# Reshaping a minibinder against a CENP-V/GFA domain-containing protein

The starting design was a helical minibinder of 91 residues that lay with its first helix across the target, a CENP-V/GFA domain-containing protein, while its second and fourth helices touched on either side.

Target sequence: MPEARTYHGQCHCGAVRYEATTDLSSLADCNCSRCRRLGWIMQSLPAENFRLISGEDRLTLYHFNTMGIDHLFCATCGIESFARGHDGEGRELVMINVNCLEDAPPVDRAAISHWDGASF

Starting design: SLRARLLGRVLPMYFVIDEHGAGNEHALAMVRREAEKVAAEPGLDLDPAVRRRALDFLRRSRRENGKDGEAAYSFLEQALNELSRALMANQ

Computed backbone of the complex, before any changes:
């Protein structure tokens, strides 16, 4: 298993850029109505392992259901390259869109955990 | 590492219950089952007291399921807190 590395993520047009430090060891997807349409592969991180480099003013916020997760899309190209949430003690968490990492190795699809969000 | 992998499994559980858990017994049950797997993971060097507290919170969450949804949610979140704190503590 490779050690944690710092990867560079971005939306499609490049207006939103960030760094994420992770070993990519807990990849997940979900078949709920939103994730099915987005098609993303997710990796969650503590916020200290995430650093937004640019594009904070270029993000569009979407909330649905309980309104507890900040789904953030590039206002220009529409890509959700990451989302923000919190743990039960208020510490910030980030979920990155692994498809948006420019320098990550190819995804091992057999290692992806599948959440059955359609059953919600 | 195993700890990093398991932490990566716990963190998305917060996103799921935050987005779907209110008034949704099935979502809570799915997350509860996954949290039980993390607490019981073979080879994880988890403090036995932490494991016991997490499993106790999961059991209490299950007992409230279908009765007091807010309590079921709160106990599940407390179990997640025990697990995530322990998995982060050795950073």

From the first helix, the binder's Leu11, Tyr14 and Phe15 gathered around the target's Leu93, and the binder's Glu19 hydrogen-bonded to the target's Asn65 and His71. The second helix leaned on the target's Trp115 and Phe120, the fourth on its Gly88 and Glu89.

All the structures and binding effects here came from a computer model, and none was measured.

## Trial 1: A4E

We began with the binder's Ala4, which only grazed the target's Asp23, Ser25 and Ser26. With A4E, predicted affinity held, and the starting design remained the working design. The glutamate sat near the like charge of the target's Asp23, apparently at little cost on this edge of the interface.

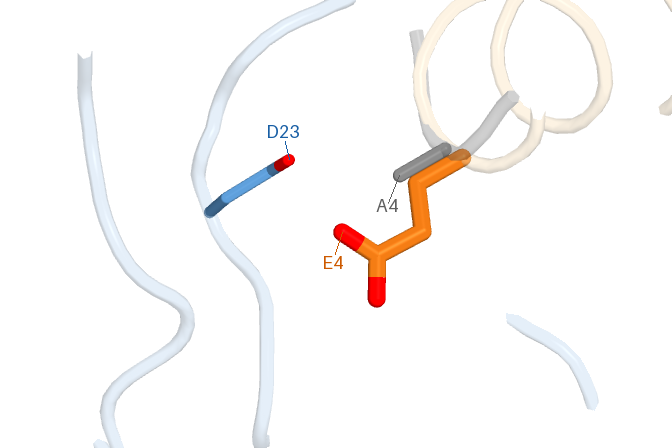
A4E near the target's Asp23, with the old side chain in gray, the new one in orange and target residues in blue. The close-ups each come from a single predicted structure, whose polar contacts are dashed; a bond that most other predictions lack is treated as absent in the text.

## Trial 2: A27D

In the second helix, the binder's Ala27 rested on the target's Phe120. The A27D variant was predicted to bind less tightly and was set aside. The pose shifted: the aspartate met the target's Cys32 and hydrogen-bonded to its Ser33, while the binder's Arg5 and Leu11 lost contacts. A carboxylate was probably a poor neighbor for the aromatic ring.

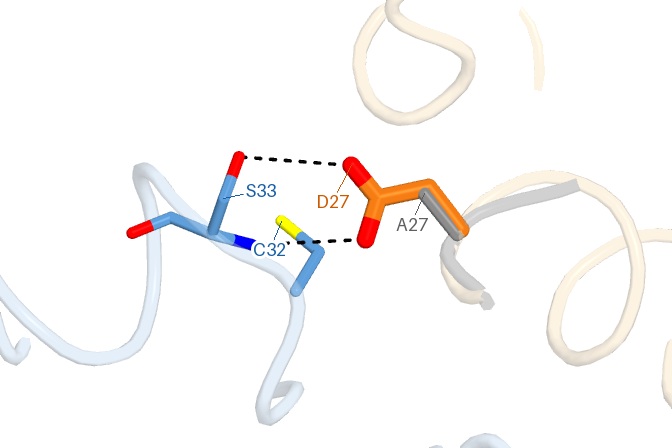
A27D with the target's Cys32 and Ser33, the old binder laid onto the new pose.

## Trial 3: M13Y and E34L

The binder's Met13 and Glu34 both lay against the target's Trp115. Together, M13Y and E34L reduced predicted affinity and were dropped. Both new side chains still reached the tryptophan, so the contacts offered little explanation, and neither mutation could be singled out.

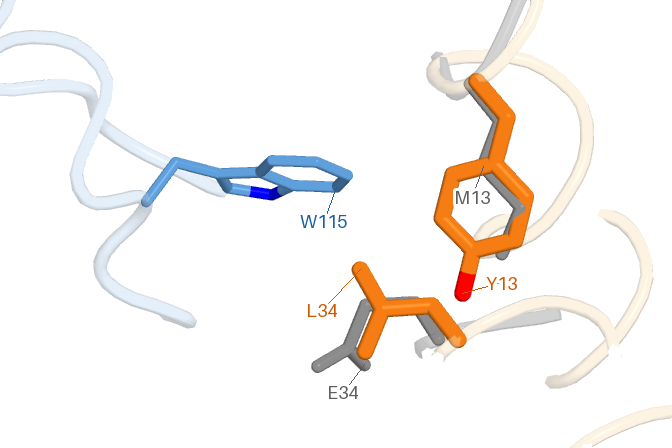
M13Y and E34L beside the target's Trp115.

## Trial 4: R9L and D18S

The binder's Arg9 brushed the target's Ser26, while the binder's Asp18 touched the target's Gly68 and hydrogen-bonded through its own backbone to the target's Thr66. R9L with D18S spared predicted affinity, leaving the working design as it was. The leucine stayed marginal, and the serine kept the backbone bond and added one to the backbone of Gly68. Neither original charge seemed essential.

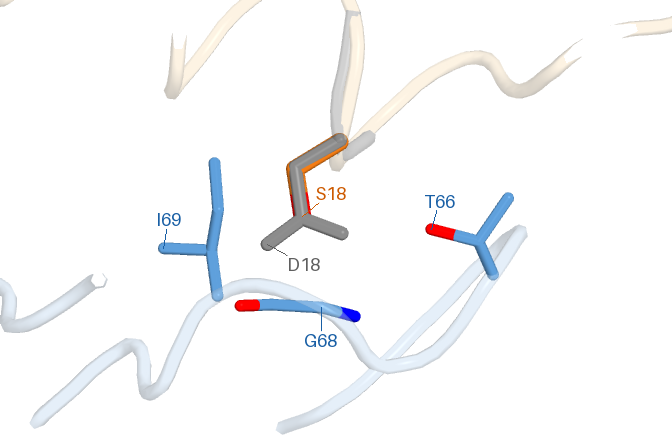
D18S with the target's Thr66, Gly68 and Ile69.

## Trial 5: Y14R

Next came the binder's Tyr14, nestled against the target's Asp87, Gly88 and Leu93. As a result of Y14R, predicted affinity fell sharply, and the mutation was discarded. The model could no longer place the binder with confidence, so there were no new contacts to trust. Plausibly, a flexible, charged chain could not replace the ring's broad packing surface.

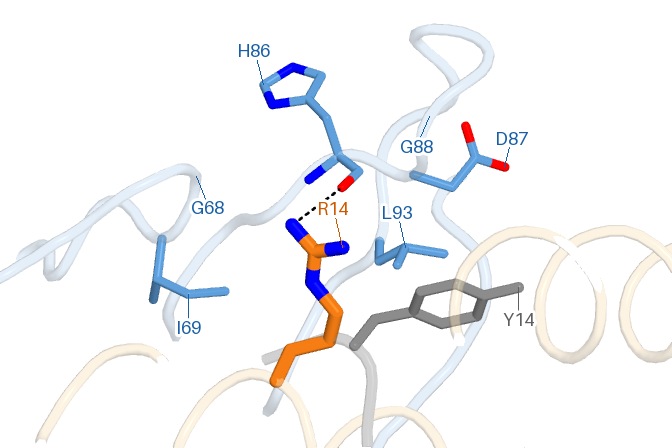
Y14R with the target's Gly68, Ile69, His86, Asp87, Gly88 and Leu93.

## Trial 6: R5P and D18Q

The binder's Arg5 touched the target's Ser25 and made a backbone hydrogen bond to its Ser26; the binder's Asp18 still sat by the target's Thr66 and Gly68. The variant with R5P and D18Q was predicted to bind more tightly and became the working design. Both backbone bonds survived, and the glutamine now lay on the target's Ile69 and hydrogen-bonded to the backbone of its His86. That longer reach may have helped, although the proline's share could not be separated.

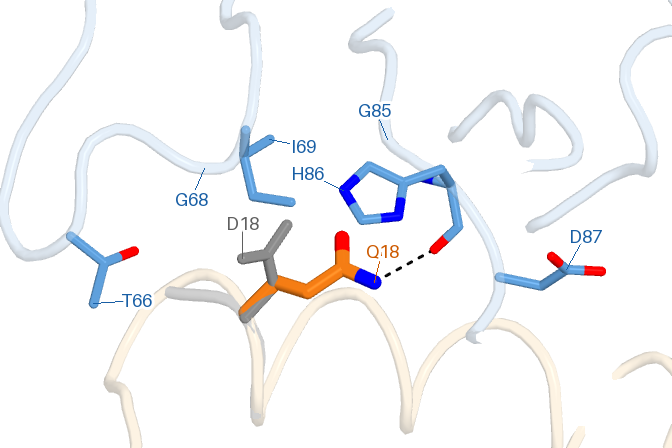
D18Q among the target's Thr66, Gly68, Ile69, Gly85, His86 and Asp87.

## Trial 7: E77D

Over in the fourth helix, the binder's Glu77 leaned on the target's Gly88. The E77D substitution was neutral for predicted affinity and was not kept. The shorter side chain hardly reached the glycine, suggesting that this contact was worth little.

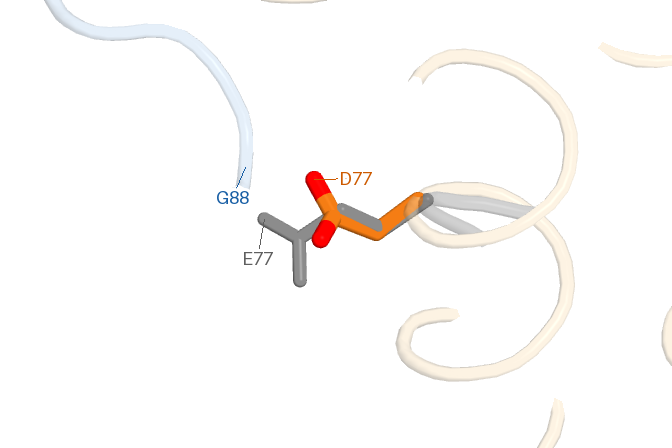
E77D beside the target's Gly88.

## Trial 8: N24R and E77D

Here E77D, at the contact with the target's Gly88, was joined by N24R, in a binder loop where Asn24 touched the target's Phe120. The pair compromised predicted affinity and was dropped. The arginine only skimmed the target's Asn65 and Phe120, and the binder's His26 also left Phe120. Because E77D alone had been neutral, the likely cause was N24R loosening the fit around that ring.

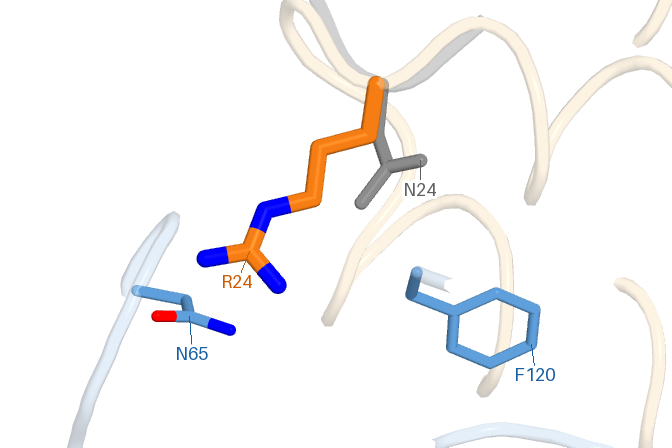
N24R near the target's Asn65 and Phe120.

## Trial 9: H26F

The binder's His26, in the second helix, rested against the target's Ser119 and Phe120. With H26F, predicted affinity decreased, so the histidine stayed. One might have expected the two phenylalanines to pack together, but the new ring made only glancing contact with either target residue, which may explain the loss.

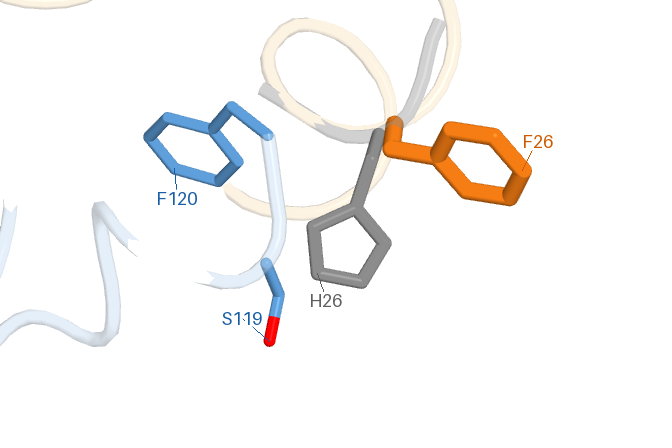
H26F with the target's Ser119 and Phe120.

## Trial 10: F15W

The binder's Phe15 sat at the center, against the target's Ile69, Arg84, Gly85, Leu93, Val94 and Met95. The F15W variant was predicted to bind less tightly and was not retained. Tryptophan kept those neighbors, reached the target's Ala83 and hydrogen-bonded to its Ser44. But the binder's Gln18 and His26 lost packing, as though the larger ring had pushed nearby parts of the interface apart.

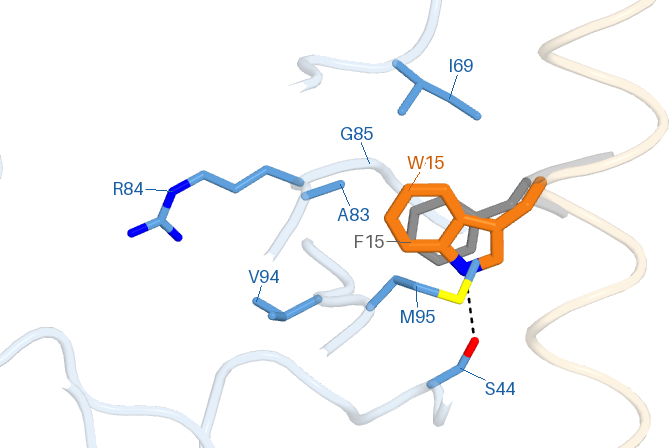
F15W among the target's Ser44, Ile69, Ala83, Arg84, Gly85, Val94 and Met95.

## Trial 11: M88R

Near the end of the fourth helix, the binder's Met88 scarcely met the target's Arg91. The M88R substitution enhanced predicted affinity and entered the working design. The arginine packed against the target's Pro46, despite lying near the like charge of Arg91. The added packing probably helped, as may the target's acidic Glu48 nearby.

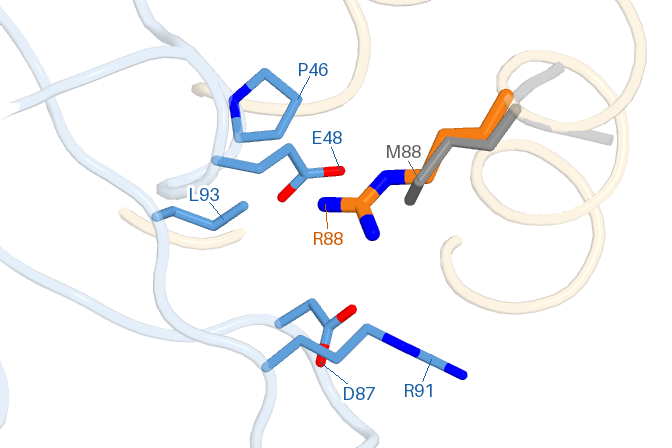
M88R with the target's Pro46, Glu48, Asp87, Arg91 and Leu93.

## Trial 12: L11V

Back in the first helix, the binder's Leu11 fitted against the target's Ser44, Leu45, Pro46 and Leu93. The L11V mutation severely compromised predicted affinity and was discarded. Valine no longer reached Leu45 or Pro46, and the binder's Arg88 lost Pro46 too. This largely hydrophobic patch seemed to need the full length of leucine.

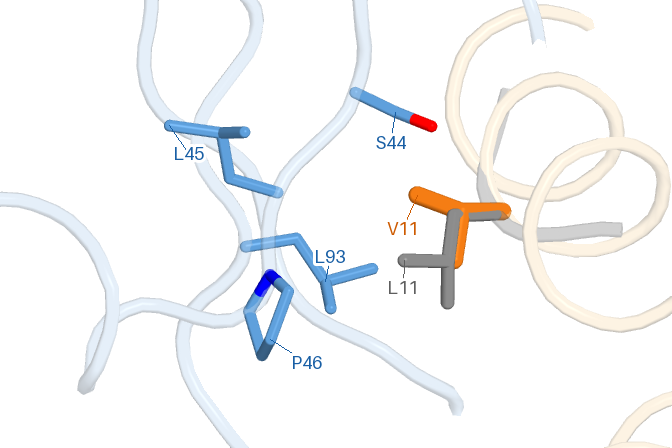
L11V against the target's Ser44, Leu45, Pro46 and Leu93.

## Trial 13: P12F

Next door, the binder's Pro12 lightly brushed the target's Ser44, Met95 and Trp115. As a result of P12F, predicted affinity increased, and the mutation was carried forward. The ring settled against the target's Ala28, Met42, Met95 and Trp115, apparently filling a hydrophobic hollow that proline had left open. Removing a proline may also have steadied the helix.

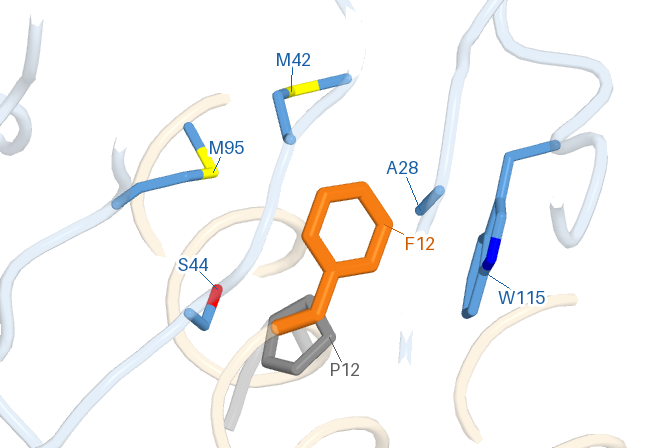
P12F among the target's Ala28, Met42, Ser44, Met95 and Trp115.

## Trial 14: V16K

The binder's Val16 touched the target's Trp115 and Phe120. The V16K variant was predicted to bind about as tightly as the working design, which stayed unchanged. Lysine kept Trp115 and traded Phe120 for the target's Cys30, so its long hydrocarbon stem may have stood in for valine.

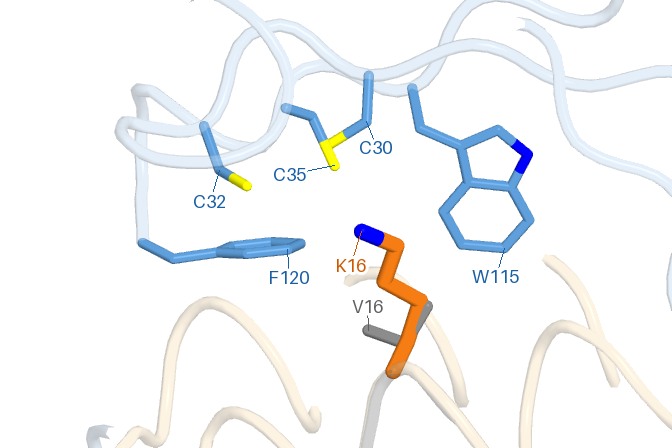
V16K with the target's Cys30, Cys32, Cys35, Trp115 and Phe120.

## Trial 15: E19P and R85L

The binder's Glu19 lay on the target's Phe64 and Ile69, with hydrogen bonds to its Asn65, Thr66 and His71. The binder's Arg85 formed a salt bridge with the target's Glu89. Together, E19P and R85L reduced predicted affinity and were dropped. Proline kept the packing but lost the bonds to Asn65 and His71, and leucine gave up the salt bridge. Either change could have been responsible.

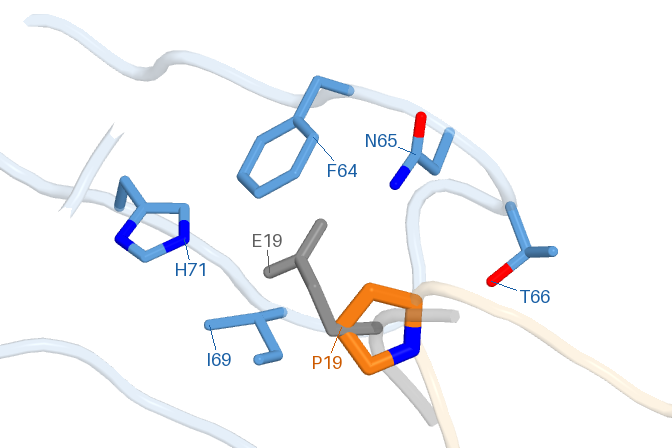
E19P with the target's Phe64, Asn65, Thr66, Ile69 and His71.

## Trial 16: E19D

The binder's Glu19, with that same network around the target's His71, was then shortened to aspartate. E19D spared predicted affinity and was not adopted. The backbone bonds to the target's Asn65 and Thr66 disappeared, but packing on its Phe64 and Ile69 and the bond to His71 remained. That suggested the histidine bond mattered more than side-chain length.

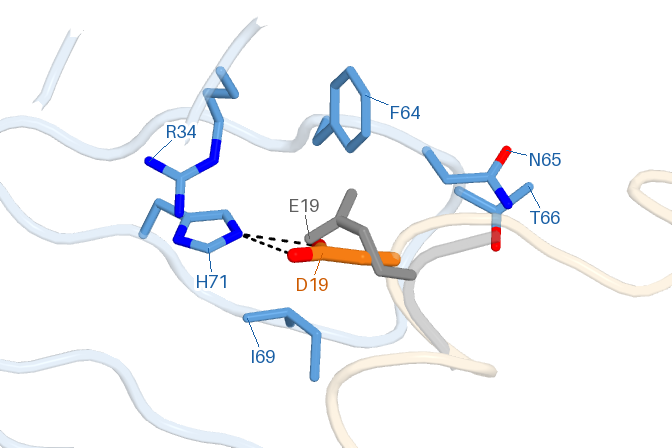
E19D with the target's Arg34, Phe64, Asn65, Thr66, Ile69 and His71.

## Trial 17: V31F and R85E

The binder's Val31 touched the target's Trp115, and the binder's Arg85 still paired with the target's Glu89. With V31F and R85E, predicted affinity dropped steeply, and neither was kept. The phenylalanine reached the target's Trp115 and Phe120, but the binder's Met13 and Val16 came off the tryptophan. The glutamate paired with the target's Arg91 while sitting near its acidic Asp87. Crowding, charge repulsion or both may have been at work.

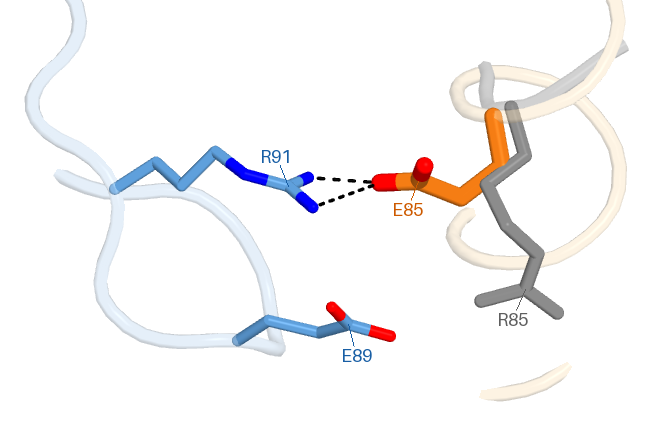
R85E with the target's Glu89 and Arg91.

## The final design

The best design carried R5P, P12F, D18Q and M88R. It was predicted to bind far better than the start, with a confidently modelled interface in which the binder's Arg88 also formed a salt bridge with the target's Glu48.

Final design: SLRAPLLGRVLFMYFVIQEHGAGNEHALAMVRREAEKVAAEPGLDLDPAVRRRALDFLRRSRRENGKDGEAAYSFLEQALNELSRALRANQ

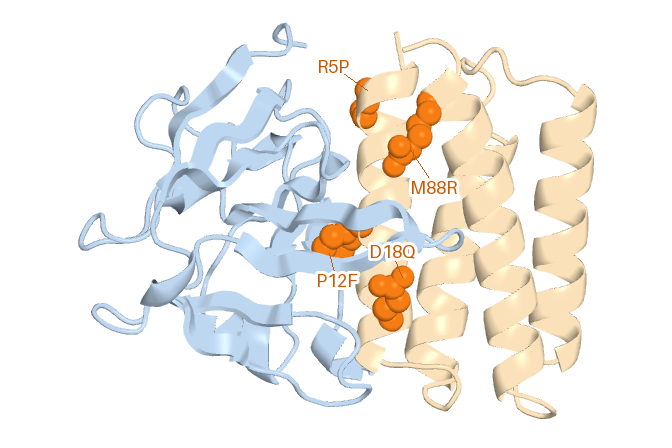
The whole final complex, with the target in pale blue, the binder in pale orange and side chains that differ from the start as orange spheres.

## What this target wants from a binder

The predictions favored a first helix with closely fitted hydrophobic side chains: leucine at 11, tyrosine at 14 and phenylalanine at 15 around the target's Leu93, plus phenylalanine at 12 toward its Met42, Met95 and Trp115. Around that core, they favored an acidic residue at binder position 19 for the target's His71, arginine at 88 for its Pro46 and Glu48, and, as a pair, proline at 5 and glutamine at 18. Arginine at 85 looked worth keeping, though it was never changed alone.

The predictions argued against shortening the binder's Leu11, enlarging its Phe15 or replacing its Tyr14 with arginine. They also discouraged aspartate at 27, phenylalanine at 26 and probably arginine at 24, all facing the target's Phe120. Binder positions 4, 16 and 77 tolerated the changes tried, but offered no predicted gain.